The target is a transcriptional regulatory protein from Alphaproteobacteria.

Target sequence: MENNEPNLDAVFHALADPTRRAVLQALVKGEATVSDLAAPHDMGLPAFMKHLSVLEAAGLVKSDKVGRVRTCALDPATMIATERWFEEQRAFWQGRYAQLDDLVAALQGEKK

Starting binder sequence: MSKEEKIEILEELILDFTAMIGFAMIKIAFLERRGKDKEDKEMIKRLKEYLKEYRKYRKKAEEALKMLQ

Folding the sequences together gives this model.
Amino acid sequence: MENNEPNLDAVFHALADPTRRAVLQALVKGEATVSDLAAPHDMGLPAFMKHLSVLEAAGLVKSDKVGRVRTCALDPATMIATERWFEEQRAFWQGRYAQLDDLVAALQGEKK
Amino acid sequence: MSKEEKIEILEELILDFTAMIGFAMIKIAFLERRGKDKEDKEMIKRLKEYLKEYRKYRKKAEEALKMLQ
């Protein structure tokens, strides 16, 4: 059964890697084959497929196989749902902003 | 809090802000390709404001990490 809302932990994990972010950026332009998505990355296909697996598990990417060709696209349901996700993260991030401000102030006050 | 704990927190914050920046940029691009109505244009504007905030705080975290190293 597919969850209509993004899994925040899975989405966050998926987005923490620059390869996965680059794949998503490429897919904004439209569908692409696995071969086309893998080509600009300096890694073997098994390592690249692990990245795709993480993106699919997070609900960010869908793939469809026709014959021997696997084509990937952004999952539009996940893309549409992200507004609430950003708003929910804002309250969390306001706490993180305060934590960072406190840490910076402490560093500026601490001298050896 | 130890220096090592401060470094770990800062590194995690930098990764988190980087992920948020990346996803906001992807969402903006998606909406710009699709969006022609008022709601999409307003969401793009809001996401650009979020980007500005995330970039500001990532830079602050990066500068703090430099102070510890």

All structures and outcomes here are computed rather than measured, so real binding may differ.

Q: What happens when the starting binder takes T18Y in its first helix and Y57I in its second?

A: The mutant scores below the start, which remains the running best. T18 only grazes target R21, whereas Y57 lies against target Y97 and L100. Losing that aromatic packing may matter, but the mutant cannot be placed reliably, and neither swap is tested alone.

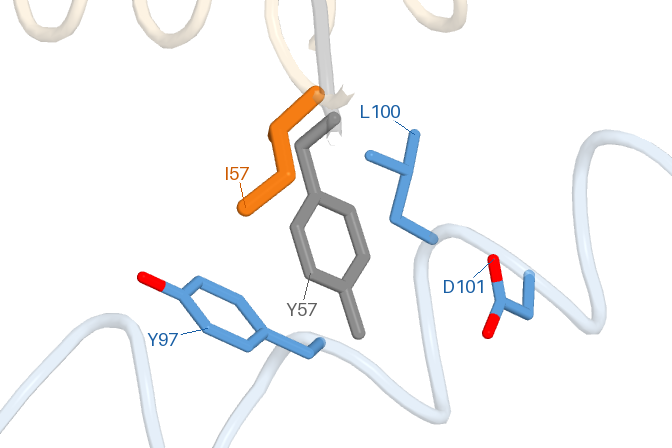
Y57I near target Y97, L100 and D101, with the old side chain gray, the new one orange and target residues blue. Here and below, any dashes link polar atoms that lie close in one sampled model; only those that persist from model to model count as bonds in the text.

Q: What does F30P do, late in the first helix?

A: It is predicted to diminish binding sharply. F30 rests on target M79, and no trustworthy complex emerges with proline. Proline removes the aromatic ring and a backbone hydrogen bond donor, so it probably disturbs both packing and helix.

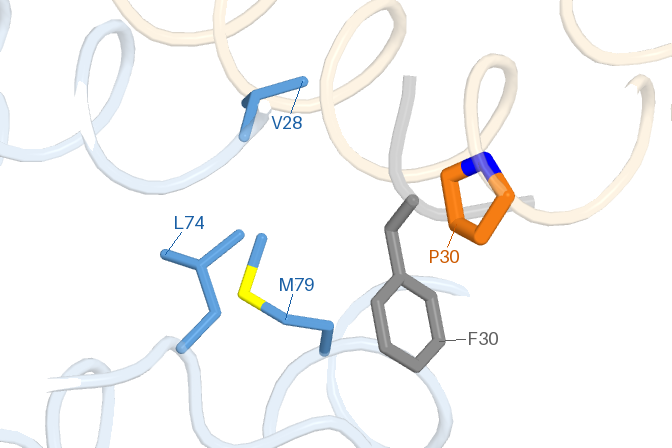
F30P beside target V28, L74 and M79.

Q: How does I9V, early in the first helix, fare?

A: Predicted binding is about the same. Isoleucine only brushes target Q99, and the shorter valine finds no consistent partner, so there seems little to lose. Like other ties, this mutant is set aside.

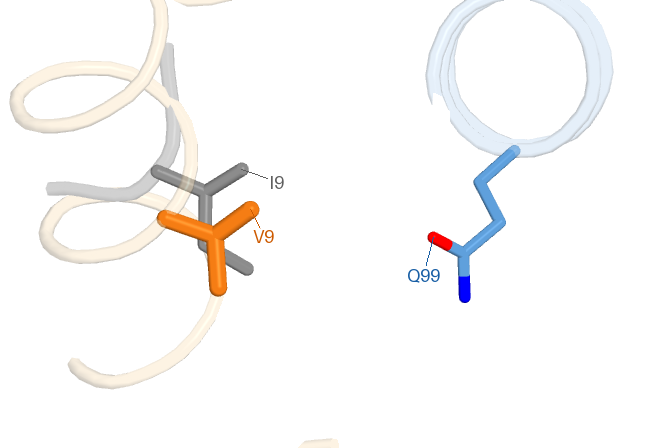
I9V with target Q99.

Q: And A29N, in the first helix?

A: It scores level with the running best. Asparagine keeps alanine's contact with target V28 and hydrogen bonds to target Q25, while binder E53 gains a bond to target Y97. Such bonds may simply replace ones made with water.

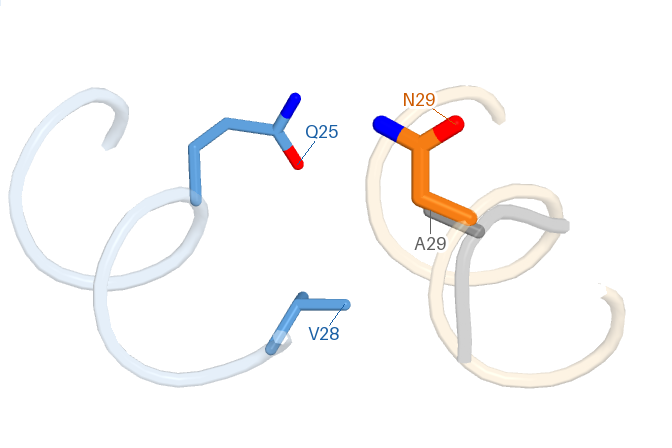
A29N next to target Q25 and V28.

Q: What about L10I with E53Q, one in each helix?

A: The pair is computed to be neutral. Either side chain at position 10 touches target L103. Glutamine gives up E53's salt bridge to target R90, but binder Y50 picks up a hydrogen bond to that arginine, perhaps compensating.

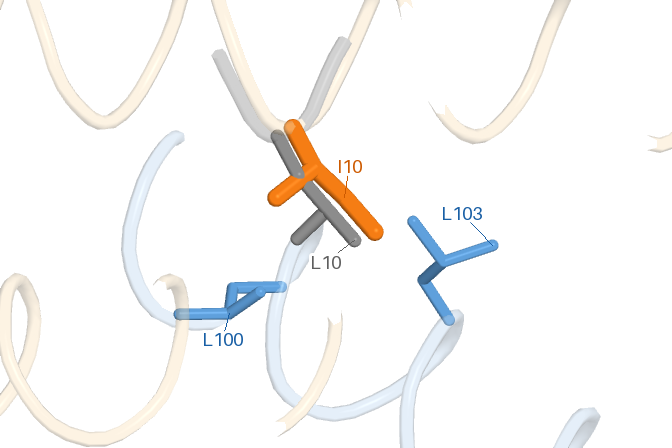
L10I alongside target L100 and L103.

Q: How do A19L in the first helix and Y54Q in the second compare?

A: Little change is expected. Leucine extends alanine's contact with target L15 to F12 and A16. Position 54 leaves target F86 to touch W93 and hydrogen bond with Y97. Elsewhere, binder R33 loses its hold on target K29, so gains and losses may cancel.

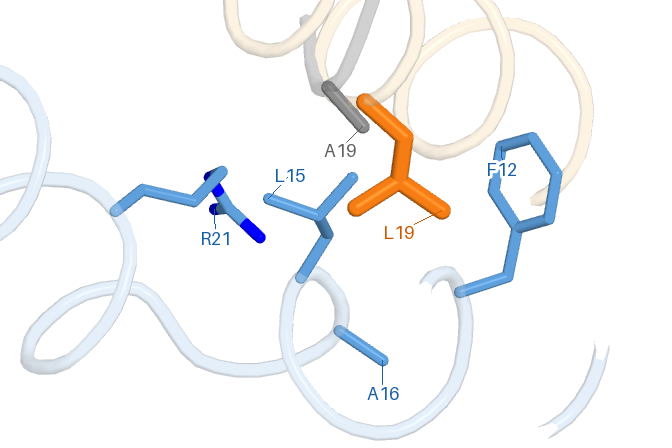
A19L among target F12, L15, A16 and R21.

Q: What comes of F23V, midway along the first helix?

A: This mutant is predicted to bind more weakly. F23 nestles among target L15, L60, M79, T82, W85 and F86, a largely hydrophobic pocket. The mutant's placement is uncertain, but valine is plausibly too short to fill that space.

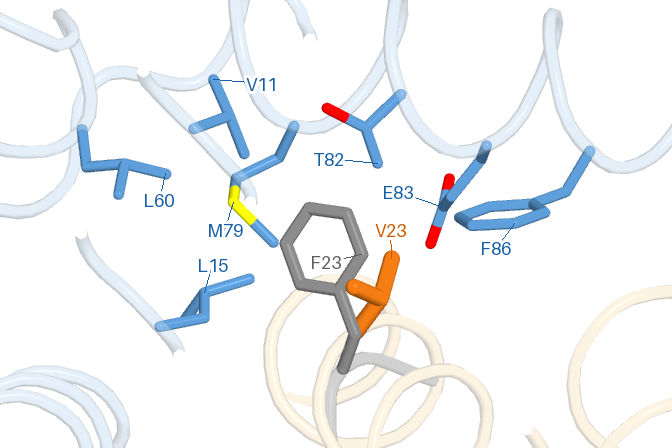
F23V amid target L15, L60, M79, T82 and F86.

Q: What if I26H in the first helix joins R46Y in the second?

A: The combination is computed to be strongly unfavorable. I26 leans on target L24 and Q25, and R46 forms a salt bridge with target E87. Histidine is more polar and tyrosine lacks the charge, so either could be responsible; there is no dependable structure to consult.

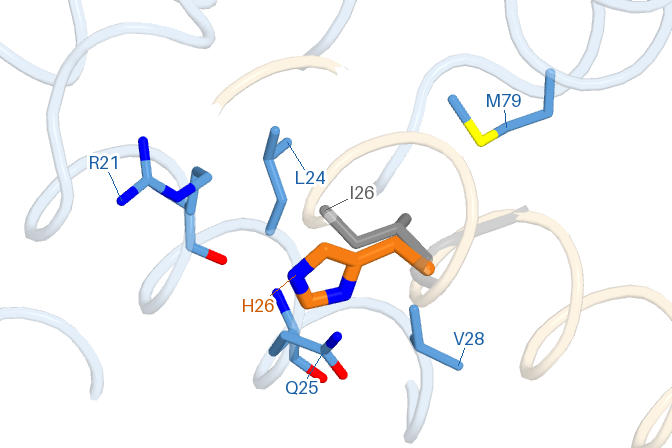
I26H overlaid on the earlier design's pose, with target R21, L24, Q25, V28 and M79.

Q: What do K6I and A64E do, near the binder's two ends?

A: They leave predicted binding roughly unchanged. Isoleucine keeps target L103 and trades lysine's salt bridge with E110 for contact with L107. Glutamate settles against target V104, which alanine only skims, while binder M67 loses target L107.

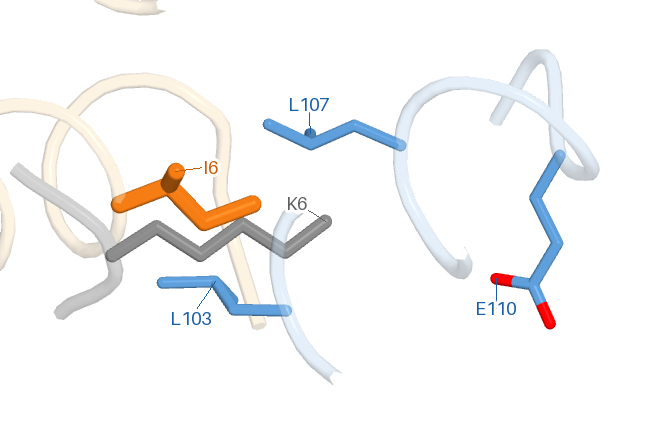
K6I near target L103, L107 and E110.

Q: How does Y57I fare when paired with F30T?

A: The pair is expected to hurt. It removes the rings that meet target M79 (from F30) and Y97 and L100 (from Y57), and the new contacts cannot be assigned reliably. Both replacements are smaller and branch near the backbone, which may cost packing and helix stability.

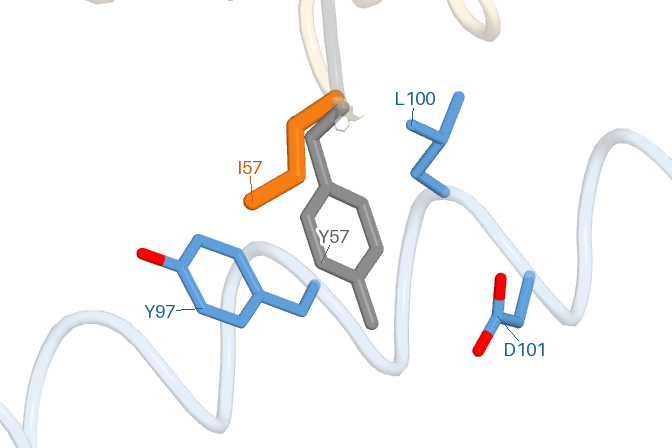
Y57I facing target Y97, L100 and D101.

Q: What about F23M?

A: It ties with the running best. Methionine retains target L15, W85 and F86, though not L60, M79 or T82. Set beside valine's result, this suggests the pocket needs hydrophobic reach more than an aromatic ring.

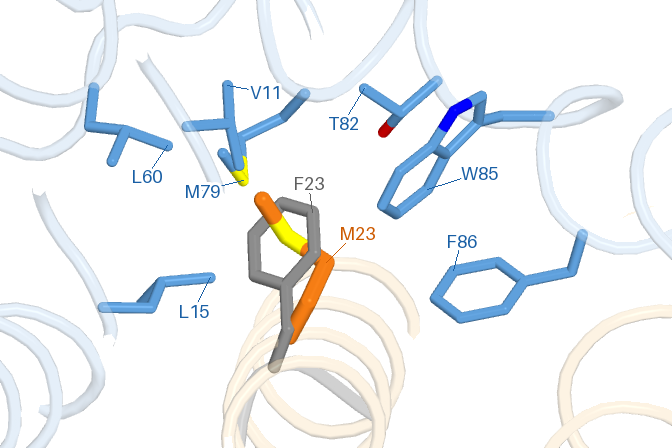
F23M with target L15, L60, M79, T82, W85 and F86.

Q: What is the effect of K6R?

A: It is predicted to boost binding, and the mutant becomes the running best. Arginine preserves lysine's contact with target L103 and salt bridge to E110, and also reaches L107. Binder E53 gains a hydrogen bond to target Y97 as well. Since isoleucine reaches L107 but forfeits the bridge, having both may be the advantage.

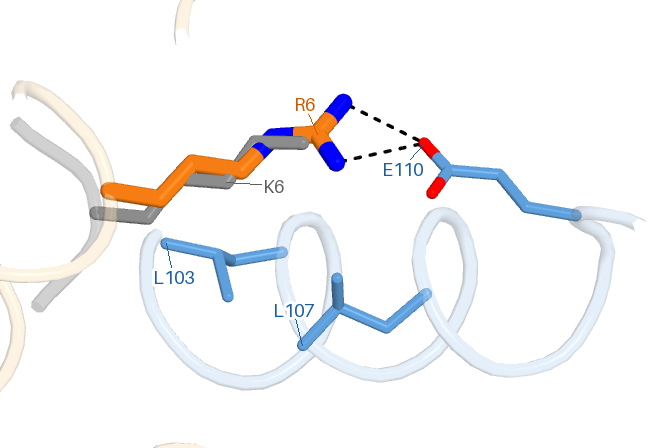
K6R beside target L103, L107 and E110.

Q: With R6 in place, what does A24Q do in the first helix?

A: The swap is computed to be unfavorable. Alanine sits snugly against target F86, whereas glutamine hardly meets it, and binder M20 and F23 both lose target W85. A larger, polar side chain probably disrupts the close fit here.

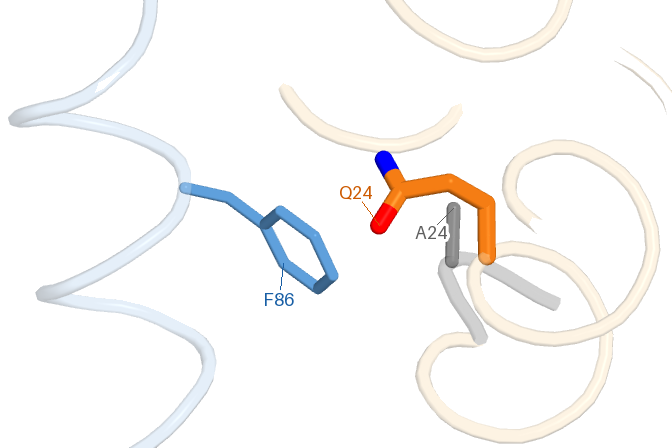
A24Q next to target F86.

Q: And R33K, toward the end of the first helix?

A: No clear difference is predicted. Arginine lies against target V28 and K29 and hydrogen bonds to both backbones. Lysine keeps only the bond to K29, suggesting the other contacts add little.

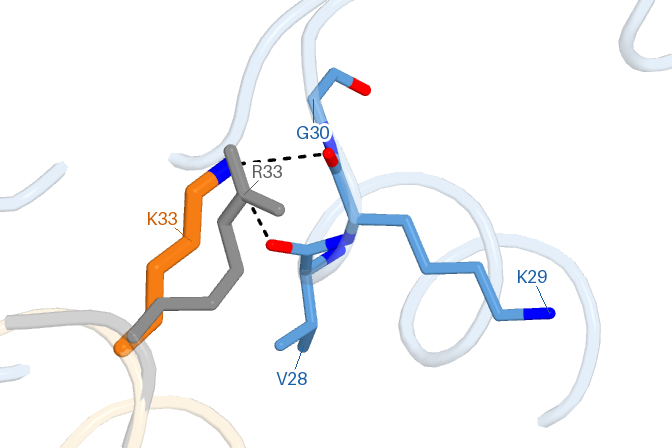
R33K near target V28, K29 and G30.

Q: What follows from F30M together with M67L, at the second helix's tip?

A: This mutant scores below the running best. Position 30 shifts from target P76 and M79 to V28 and L74, and position 67 lets go of target L107. Binder M20 and F23 also lose target W85, and binder A24 loses target F86. The central packing seems to loosen, though neither swap can be singled out.

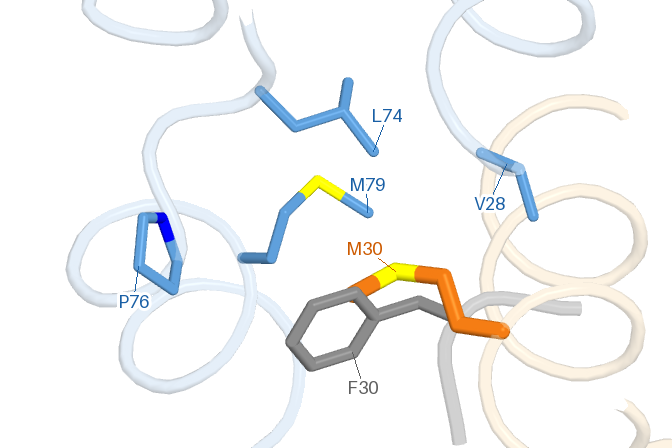
F30M among target V28, L74, P76 and M79.

Q: How do F17L and A29D, both in the first helix, work out?

A: Together they are expected to help, and both join the running best. Leucine keeps phenylalanine's contact with target W93 but drops Y97. Aspartate stays on target V28 and adds a hydrogen bond to Q25, while binder D16 and I26 gain packing against target R96 and R21, respectively. A29N makes a Q25 bond without benefit, so that bond alone is an unlikely explanation.

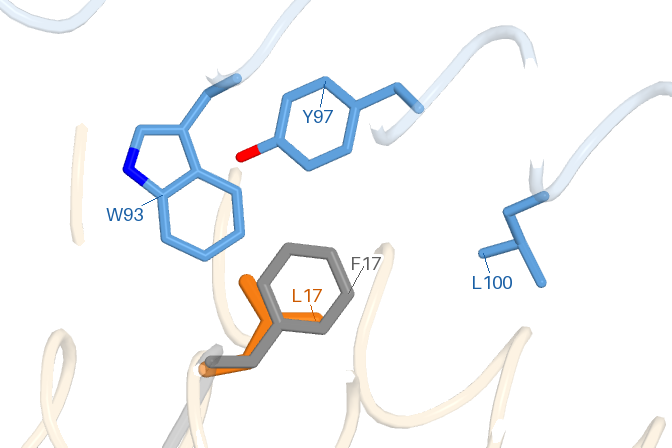
F17L alongside target W93, Y97 and L100.

Q: What happens with I9F and K27L, also in the first helix?

A: This mutant is predicted to bind much more tightly and becomes the running best. Where isoleucine merely grazes target L103, phenylalanine spreads across Q99, L100 and L103. Leucine gives up lysine's hydrogen bonds to target T82 and the M79 backbone, but stays against M79 and adds E83. Binder M43 and L47 also gain target I80 and E83, respectively. Burying more nonpolar surface is a likely reason, although each swap's share is unknown.

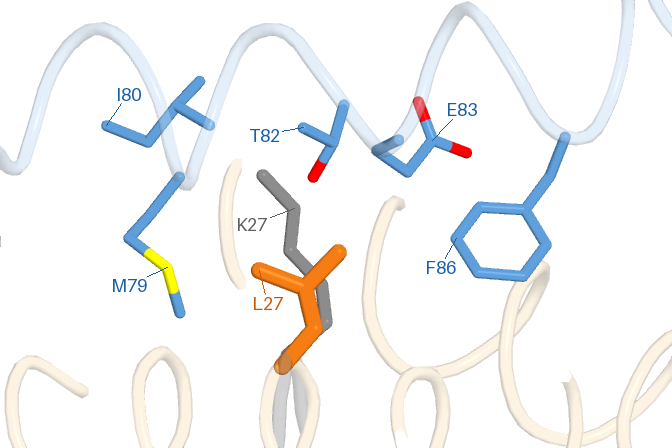
K27L with target M79, I80, T82, E83 and F86.

Q: What about E12D in the first helix plus Y50R in the second?

A: The result is a computed tie, so neither is kept. Either acid at position 12 scarcely reaches target R96. Arginine exchanges tyrosine's packing against target F86 and E87 for salt bridges to E83 and E87, apparently an even trade.

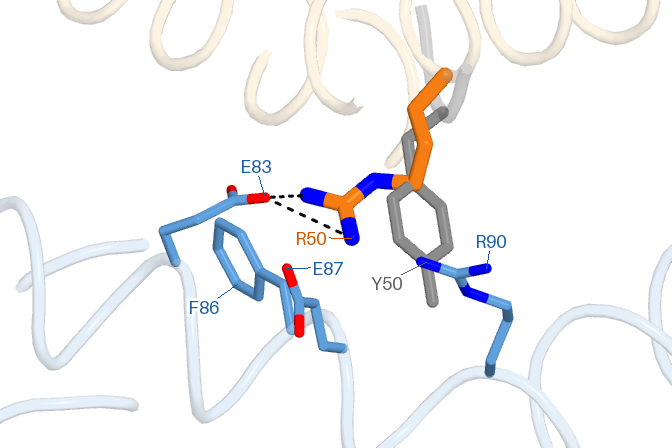
Y50R near target E83, F86, E87 and R90.

Q: And if Y50R comes with A24Q instead?

A: That pairing is predicted to diminish binding. Position 24 loses target F86, and binder M20 loses target W85. R50 makes the same salt bridges but sits near the like charge of target R90. Glutamine is the likelier cause, since A24Q is also unfavorable alone, though repulsion may contribute.

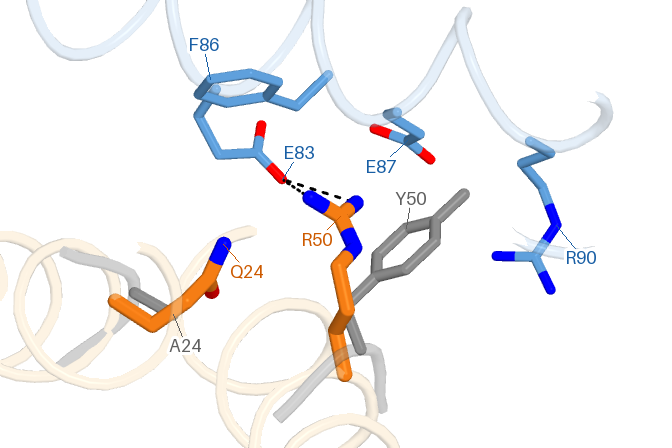
Y50R and A24Q with target E83, F86, E87 and R90.

The overall best design carries K6R, I9F, F17L, K27L and A29D, and it scores far above the start, with a confidently predicted interface.

Final binder sequence: MSKEERIEFLEELILDLTAMIGFAMILIDFLERRGKDKEDKEMIKRLKEYLKEYRKYRKKAEEALKMLQ

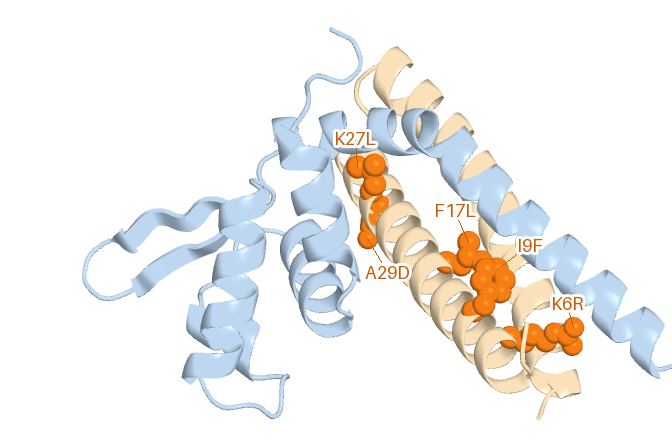
The whole final complex, with the target pale blue, the binder pale orange and side chains that differ from the start as orange spheres.

For this target, the predictions favor a long hydrophobic face across two helices, edged with complementary charges. At its center, binder M20, F23 and A24 cover the patch around target L15, W85 and F86. Position 23 suits phenylalanine or methionine, and position 24 suits a small alanine. Nearby, nonpolar I26, L27 and F30 cover target L24, V28 and M79 between them.

Farther along, binder F9, L13, L17 and Y57 meet the target helix running from W93 to L103. The largest predicted gain comes from pairing an aromatic ring at 9 with leucine at 27, and leucine at 17 with aspartate at 29 is also favorable as a pair. At the edges, arginine at 6 combines packing with a salt bridge to target E110, while binder D16, R46 and K60 pair with target R96, E87 and D101.

The predictions argue against valine at 23, glutamine at 24 and especially proline at 30. Every mutant that replaces F30 or Y57 scores lower, as does I26H with R46Y, though most of that evidence comes from paired swaps. Extra hydrogen bonds or salt bridges are not reliably expected to help, particularly when they come at the cost of packing.